# Redesigning an antibody Fv against a RelE/ParE family toxin

The target was a type II toxin-antitoxin system RelE/ParE family toxin from Devosia.

Target sequence: MKQRSVILLESAKRDLRDLTIWLAKEVSPAVARRYVDNVQSRIATLHLGAERGTIRDAGRALRVIGILPRTSLVFSVDDSHVYILRVLHGGQLFEFDDGDDQVDP

Starting Fv, with heavy (HC) and light (LC) chains each numbered sequentially: VH: EVQLVESGGGLVQPGGSLRLSCAASGFTDDLDIISWVRQAPGKGLEWVASILVDYGVTDYADSVKGRFTISADTSKNTAYLQMNSLRAEDTAVYYCARDNLLDDYFYLWGQGTLVTVSS VL: DIQMTQSPSSLSASVGDRVTITCRASQDIRSYLAWYQQKPGKAPKLLIYSASSLQSGVPSRFSGSGSGTDFTLTISSLQPEDFATYYCQQSYSDPWTFGQGTKVEIK

Co-folded model of the target and the binder:
């Protein structure tokens, strides 16, 4: 498998922060920490085998994968990097230009 | 430099009340957590209560639930522990300690304030 | 609640000795473990977080290891300022709980 550097874009960092705060408020800080650690571990696996998932935005070559039951990643891949654009939770929608209006969790 | 300073400890009769204060030099992140950790004389450490300061999310040890209330006033950079219905087993040095929601350890502690509950 | 058990409860050692303190959790806590040092009349001070990460300003003679249920704090060459009580603490699950402490005394 080709090895790449994984880069969290600012939009994905904001998504992670919002998810962490939301889980701390709805469940507990301990649960929030464990869940977000799992999300970050799954994101890190994209340093190998990042050419996976459904291409959902052909104009931007964006890919979507489910990484946990209610959490999906939106990302793009080039020769040396994986760019994480979004971390979507709970069926959040991401707009695409290919006629498919929803992200599959 | 960030510091934590506790105050409000003292001698109180069983069933009495005290309010402890934890003055911080600043809350610099909206993920700041202030906790109270107590230590009975000659004993180990016991977590008591925590607050995620900017969001008001609180949690309590079962031994104090319903009797103690943690709160914060961000305009004064101060957290409080209101202790009601005090018991002899609440006798301890009470430390405030600082944590962050993205971290999971107490990286900063105050000097402590002694609470003695005795007839 | 997750119970944290330290061994030994106390030990005597000389300056320059290698000291090892263990901490056992009653269930798997992954690496959600911290070590603190406390001197008489003083507040605890963080030494190690995430089982093995050294806090800024802590001497490199301190190290932590382990994951799951078994953890170790090691002082590679004991110094006079290291005579203190040491506590482990888990942050995997609420409530956060501490070990009972290990007192390190001068031999």
């Amino acid at each position: 498998m080709k090895q790449r550097s994984v880069i969290l874009l600012e939009s994905a960092k904001r998504d992670l922060r919002d998810l962490t705060i939301w889980l701390a408020k709805e469940v507990s800080p301990a649960v929030a920490r464990r869940y977000v650690d799992n999300v970050q571990s799954r994101i890190a696996t994209l340093h190998l085998g990042a050419e996976r998932g459904t291409i959902r935005d052909a104009g931007r070559a964006l890919r979507v994968i489910g990484i946990l039951p209610r959490t999906s990643l939106v990302f793009s891949v080039d020769d040396s990097h994986v760019y994480i654009l979004r971390v979507l939770h709970g069926g959040q929608l991401f707009e695409f230009d290919d006629g498919d209006d929803q992200v599959d969790p | 430099e960030v510091q934590l300073v506790e105050s409000g400890g003292g001698l109180v009769q069983p069933g009495g009340s005290l309010r402890l204060s934890c003055a911080a030099s600043g809350f610099t992140d909206d993920l700041d957590i202030i906790s109270w950790v107590r230590q009975a004389p000659g004993k180990g450490l016991e977590w008591v209560a925590s607050i995620l300061v900017d969001y008001g999310v609180t949690d309590y040890a079962d031994s104090v639930k319903g009797r103690f209330t943690i709160s914060a006033d961000t305009s004064k950079n101060t957290a409080y522990l209101q202790m009601n219905s005090l018991r002899a087993e609440d006798t301890a040095v009470y430390y405030c300690a600082r944590d962050n929601l993205l971290d999971d350890y107490f990286y900063l502690w105050g000097q402590g304030t002694l609470v003695t509950v005795s007839s | 609640d997750i119970q944290m058990t330290q061994s030994p409860s106390s030990l005597s050692a000389s300056v320059g000795d290698r000291v090892t303190i263990t901490c056992r959790a009653s269930q798997d806590i992954r690496s959600y473990l911290a070590w603190y040092q406390q001197k008489p009349g003083k507040a605890p001070k963080l030494l190690i977080y995430s089982a093995s990460s050294l806090q800024s300003g802590v001497p490199s003679r301190f190290s932590g290891s382990g994951s799951g249920t078994d953890f170790t704090l090691t002082i590679s060459s004991l110094q006079p300022e290291d005579f203190a009580t040491y506590y482990c603490q888990q942050s995997y699950s609420d409530p956060w709980t501490f070990g009972q402490g290990t007192k390190v005394e001068i031999k």

The structures and binding effects here are all model predictions, and experiments might show something different.

## Step 1: HC L31F + LC R30S

With HC L31F + LC R30S, the modelled interface improved, and this became the baseline. In CDR-H1, the leucine had rested against target R17 and I21. The broader phenylalanine also reached T20, plausibly covering the helix better, although HC L102 lost its packing there. The LC substitution removed only glancing contacts, but its share was not isolated.

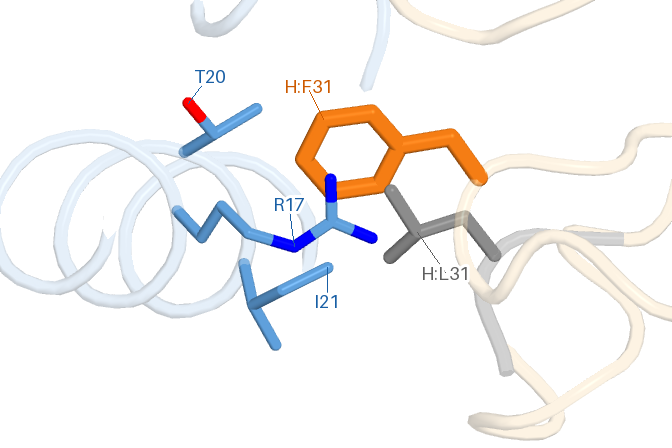
HC L31F is shown beside target R17, T20 and I21, with the old side chain gray, the new one orange and the target blue. In every panel, a dashed line is a polar contact in that particular model; the text follows the consensus of the predictions, so the two can differ.

## Step 2: HC V57L + LC Y32F

The calculation strongly disfavored HC V57L + LC Y32F. The CDR-H2 valine had packed against target K25, while the CDR-L1 tyrosine had lain along R33, R34 and D37, hydrogen-bonding to D37. Phenylalanine lacks the hydroxyl for that bond, but no reliable complex emerged to show which substitution mattered.

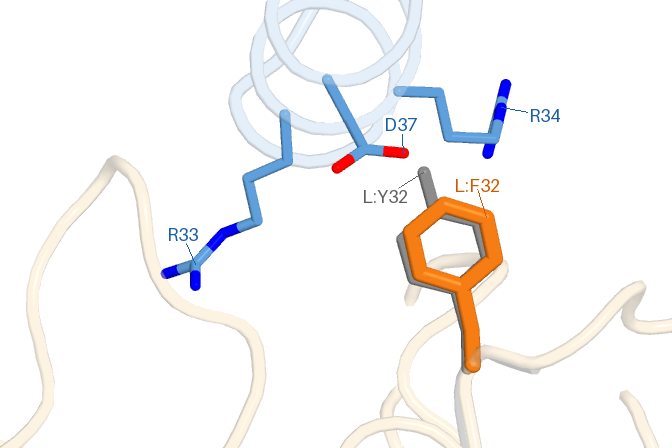
LC Y32F appears with target R33, R34 and D37.

## Step 3: HC D29G + LC Y32R

HC D29G + LC Y32R came out far behind in the prediction. HC D29 had no lasting contact in the baseline, so suspicion fell on trading the well-packed tyrosine for a positive charge beside two target arginines. Glycine could also have loosened CDR-H1, and the pose was too uncertain to tell.

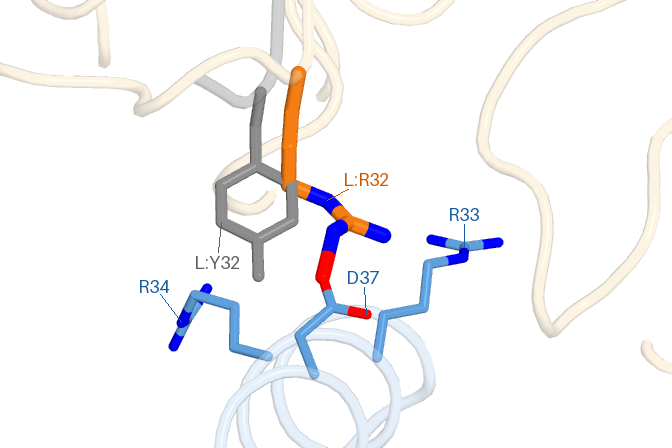
LC Y32R is drawn beside target R33, R34 and D37.

## Step 4: HC F31G + LC S30R

The modelled interaction got much weaker with HC F31G + LC S30R, and the antibody could not be placed reliably. Since the LC arginine was simply restored, this variant differed from the starting design only by glycine at HC 31. That pointed to a need for a side chain covering the patch around target I21.

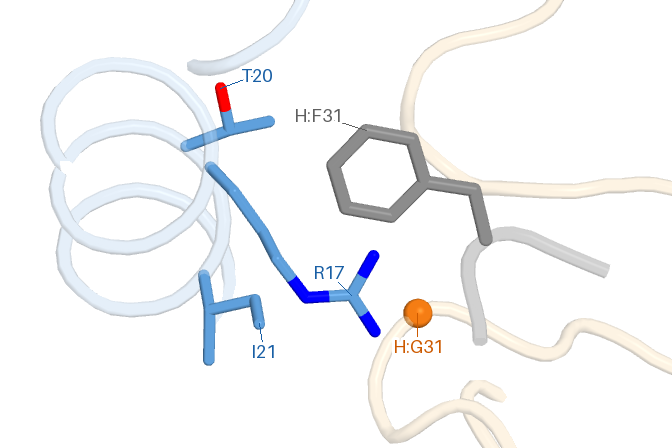
HC F31G is shown with target R17, T20 and I21.

## Step 5: HC D30T + HC D103T + LC S91T

For HC D30T + HC D103T + LC S91T, the predicted effect was strongly negative, with no dependable pose. HC D30 had formed a salt bridge with target R17, while the other two had only grazed R33. Removing two acids near target arginines was a plausible cause, though none of the three was tested alone.

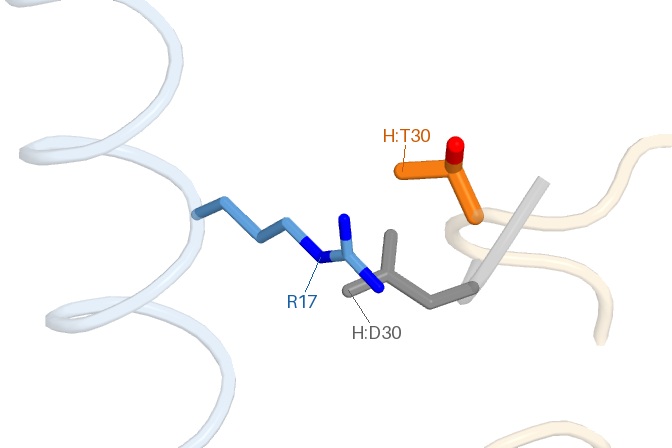
HC D30T appears beside target R17.

## Step 6: HC T28D + HC D30E + LC P95A

HC T28D + HC D30E + LC P95A came out far ahead in the prediction and became the baseline. The longer glutamate kept the salt bridge to target R17 and added packing against it. Neither of the other positions held a steady contact, but LC D94 now packed against target A30 and hydrogen-bonded to its backbone. Perhaps removing the neighboring proline let CDR-L3 settle differently.

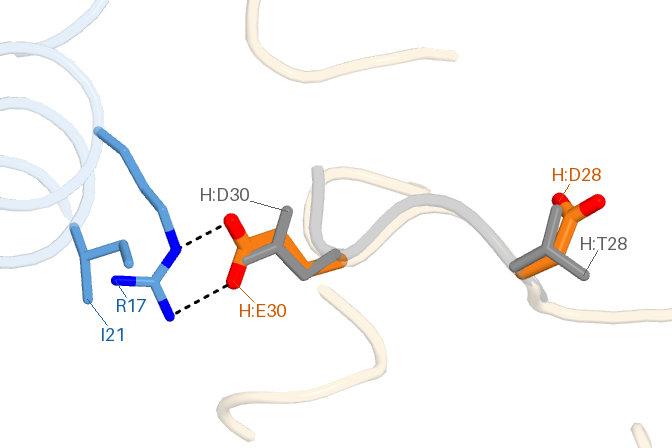
HC D30E and HC T28D are drawn with target R17 and I21.

## Step 7: HC E30D + LC S30R + LC S52T

The prediction was essentially unchanged by HC E30D + LC S30R + LC S52T, so the baseline stayed. Aspartate kept the bridge to target R17 without the packing, and HC D29 added another. LC R30 hydrogen-bonded to target N38, while LC 52 stayed out of contact. Either the gains offset the loss, or the acid's length mattered little.

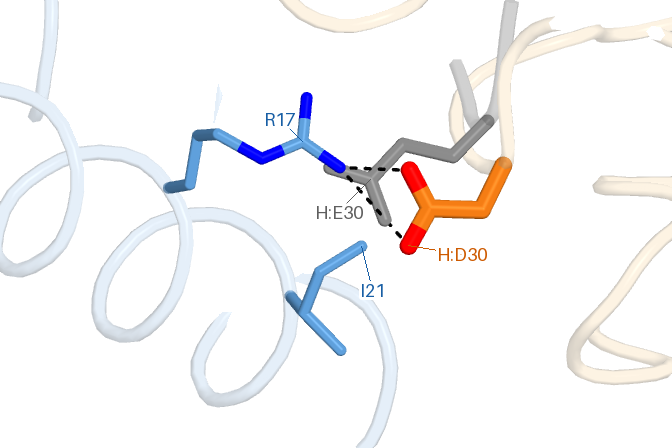
HC E30D is shown near target R17 and I21.

## Step 8: HC D99Q + LC S31K

HC D99Q + LC S31K came out about level in the prediction and was not kept. The CDR-L1 lysine gained a salt bridge to target D37. In CDR-H3, the glutamine brushed target R33, and HC D103 gained a backbone hydrogen bond to it. However, LC Y32 lost its packing against R33 and D37, which may have cancelled those gains.

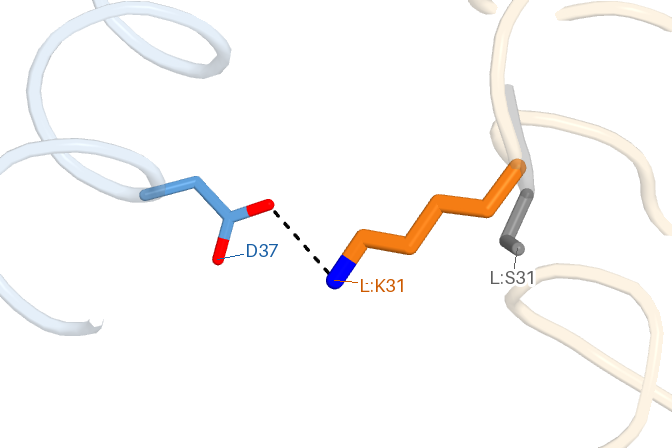
LC S31K appears with target D37.

## Step 9: HC E30L + HC L101I + LC S93F

The modelled interface deteriorated sharply with HC E30L + HC L101I + LC S93F. Leucine still lay against target R17 but could not pair with its charge, a likely cost. The CDR-H3 isoleucine kept target T20 but exchanged P29 for packing and a backbone hydrogen bond with R33. LC 93 remained peripheral.

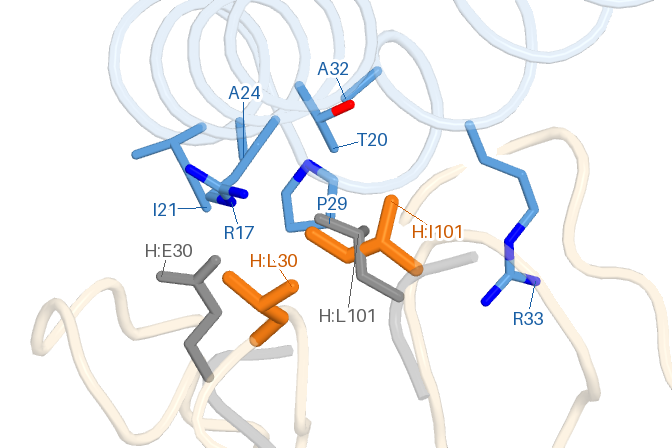
HC L101I and HC E30L are shown among target residues including R17, T20, P29 and R33.

## Step 10: HC L102W + LC D94M

HC L102W + LC D94M was disfavored by the calculation. Tryptophan packed against target T20 and V36, which leucine had only skimmed. Methionine kept the contact with target A30 but lost the aspartate's hydrogen bonds to S28 and the A30 backbone. Those bonds, at the start of a helix, may have been worth more than the added bulk.

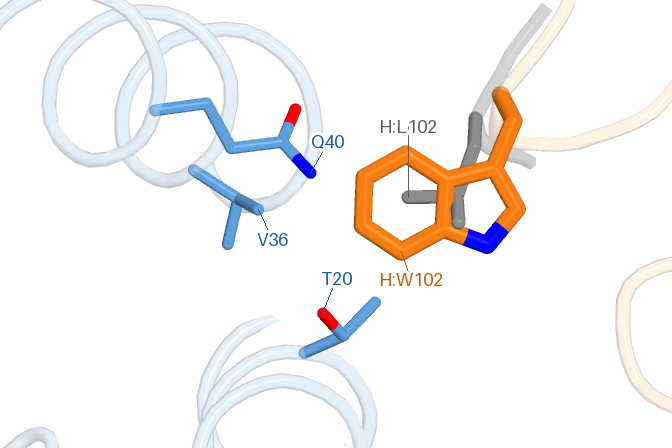
HC L102W is drawn beside target T20, V36 and Q40.

## Step 11: HC D99Q + LC W96V

The predicted effect of HC D99Q + LC W96V was positive, and both entered the baseline. As in step 8, glutamine brushed target R33 and HC D103 gained its backbone hydrogen bond. HC L101 also reached target A24. Neither residue at LC 96 made steady target contact, so any contribution from valine was presumably indirect.

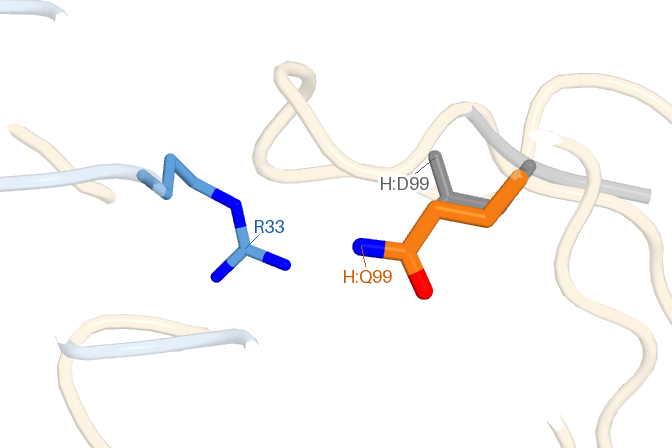
HC D99Q appears beside target R33.

## Step 12: LC Y92I + LC D94K

With LC Y92I + LC D94K, the modelled interaction became far weaker, leaving no trustworthy pose. The CDR-L3 tyrosine had held target R34 through packing and a backbone hydrogen bond, and the aspartate had bonded to S28 and A30. A helix's amino end generally suits an acid better than a lysine, although losing the ring could also have hurt.

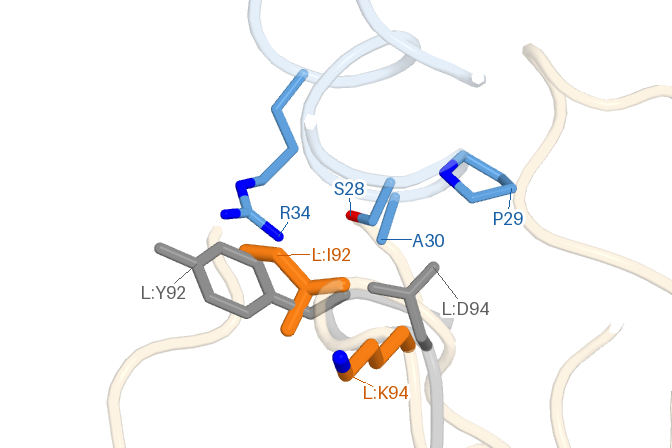
LC D94K and LC Y92I are laid onto the earlier design's pose, beside target S28, P29, A30 and R34.

## Step 13: HC F31Y + LC Y32F

HC F31Y + LC Y32F made little predicted difference, and the baseline stood. HC Y31 kept target T20 and I21 but lost R17. LC F32 retained all its packing without the hydrogen bond to target D37. The ring therefore seemed more important than the hydroxyl, making HC V57L the likelier problem in step 2.

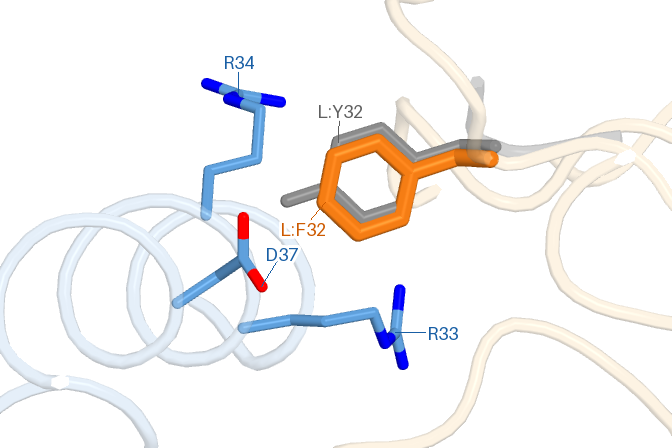
LC Y32F is shown against target R33, R34 and D37.

## Step 14: HC D103Y + LC D94W

The calculation heavily disfavored HC D103Y + LC D94W. HC 103 lost its backbone hydrogen bond to target R33, and LC 94 gave up both hydrogen bonds for packing against target P29. Large aromatics apparently made poor replacements for one or both of these small acids.

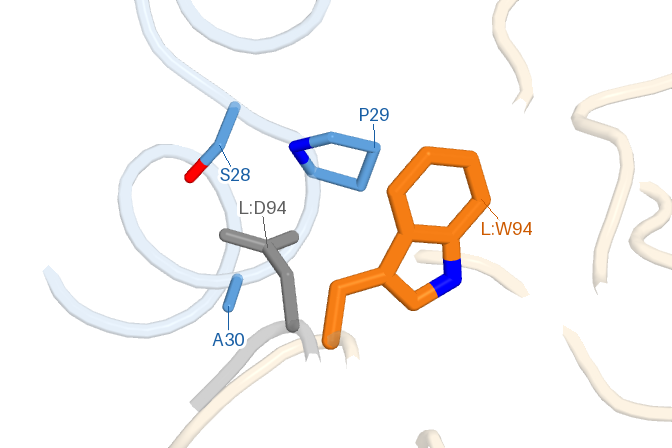
LC D94W is drawn with target S28, P29 and A30.

## Step 15: HC D104R + LC Y92F

HC D104R + LC Y92F fell far behind in the prediction, with no convincing placement. The aspartate had only grazed target R33, but reversing its charge could have repelled that arginine or disturbed CDR-H3. Phenylalanine preserved the ring that had met target R34, though a cost from the missing hydroxyl remained possible.

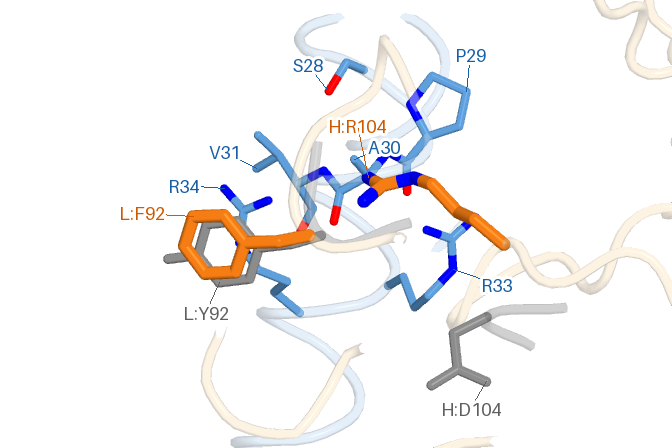
LC Y92F and HC D104R are overlaid on the earlier design's pose, with target residues including R33 and R34.

## Step 16: HC L101Y + HC L102N

After HC L101Y + HC L102N, the modelled interface deteriorated greatly and its geometry became uncertain. HC L101 had covered target T20, A24 and P29, and HC L102 had covered T20 and V36. Tyrosine may have been too bulky, or asparagine too polar, for this largely nonpolar surface.

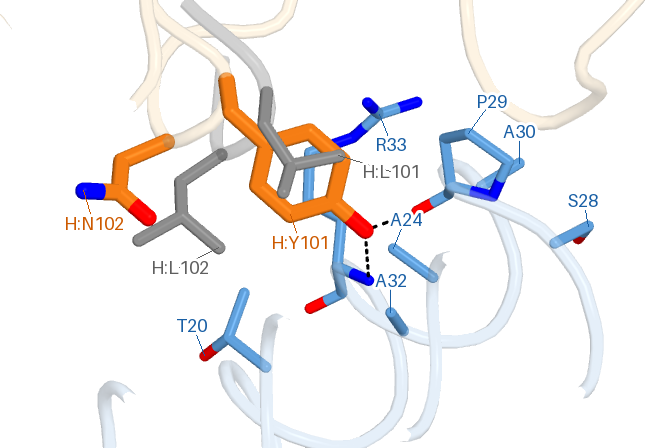
HC L101Y and HC L102N appear among target residues including T20, A24, P29 and R33.

## Step 17: HC E30M + HC D104Y

HC E30M + HC D104Y had a large negative predicted effect and gave no credible pose. Methionine removed the charge that had paired with target R17, and tyrosine removed an acid near R33. Every variant without an acid at HC 30 had now fared badly, although always alongside other substitutions.

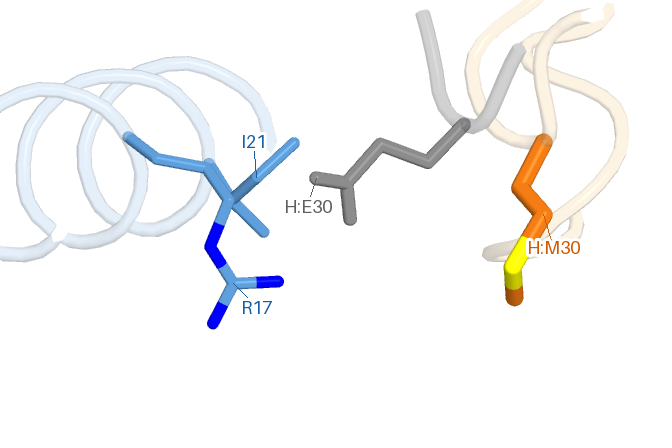
HC E30M is laid onto the earlier design's pose, near target R17 and I21.

## Step 18: HC Q99W + LC S93I

The modelled interaction weakened markedly with HC Q99W + LC S93I. Both positions lost their light contacts, with target R33 and with A30 and R34 respectively. The pose shifted, and the CDR-H3 leucines lost target A24 and V36. Added bulk may have displaced this neighboring packing.

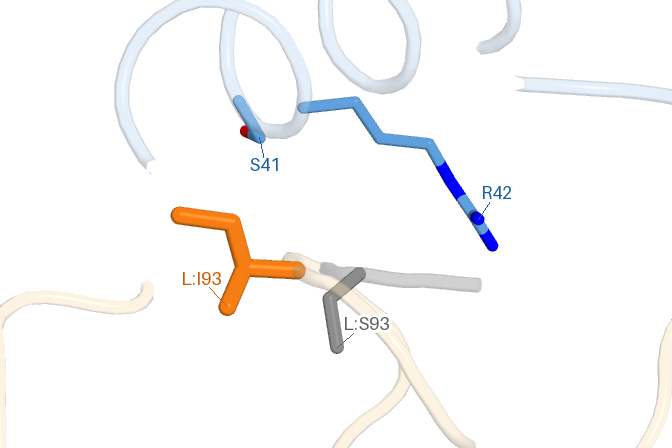
LC S93I is shown near target S41 and R42, with the old binder laid onto the new pose.

## The final design

The best design came from step 11 and stood far ahead of the start in the prediction, with a confidently modelled interface. It carried HC T28D + D30E + L31F + D99Q and LC R30S + P95A + W96V.

Final sequences: VH: EVQLVESGGGLVQPGGSLRLSCAASGFDDEFDIISWVRQAPGKGLEWVASILVDYGVTDYADSVKGRFTISADTSKNTAYLQMNSLRAEDTAVYYCARQNLLDDYFYLWGQGTLVTVSS VL: DIQMTQSPSSLSASVGDRVTITCRASQDISSYLAWYQQKPGKAPKLLIYSASSLQSGVPSRFSGSGSGTDFTLTISSLQPEDFATYYCQQSYSDAVTFGQGTKVEIK

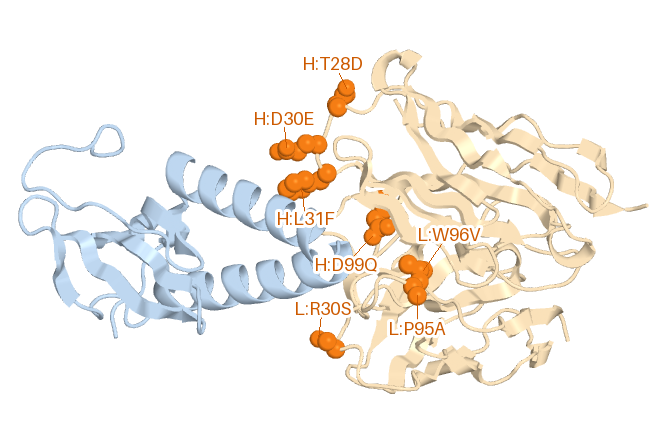
The final complex shows the target in pale blue, the binder in pale orange and the side chains changed from the start as orange spheres.

## What this target wants from a binder

Along the target helix from R17 to K25, the predictions favored an acid at HC 30 to pair with R17 and an aromatic ring at HC 31 over T20 and I21. HC Y55 and V57 extended that cover to target K25 and P29, while leucines at HC 101 and 102 suited the surface formed by T20, A24, P29 and V36.

Along the next helix, they favored a ring at LC 32 against target R33, R34 and D37, tyrosine at LC 92 against R34, and aspartate at LC 94 bonding to S28 and A30. Backbone hydrogen bonds from HC L101, HC D103 and LC S91 held target R33.

The calculation disfavored variants that stripped the side chain from HC 31, replaced the acids at HC 30, 103, 104 or LC 94, or put large aromatics into CDR-H3. Because substitutions came in groups, most of these preferences remained inferences.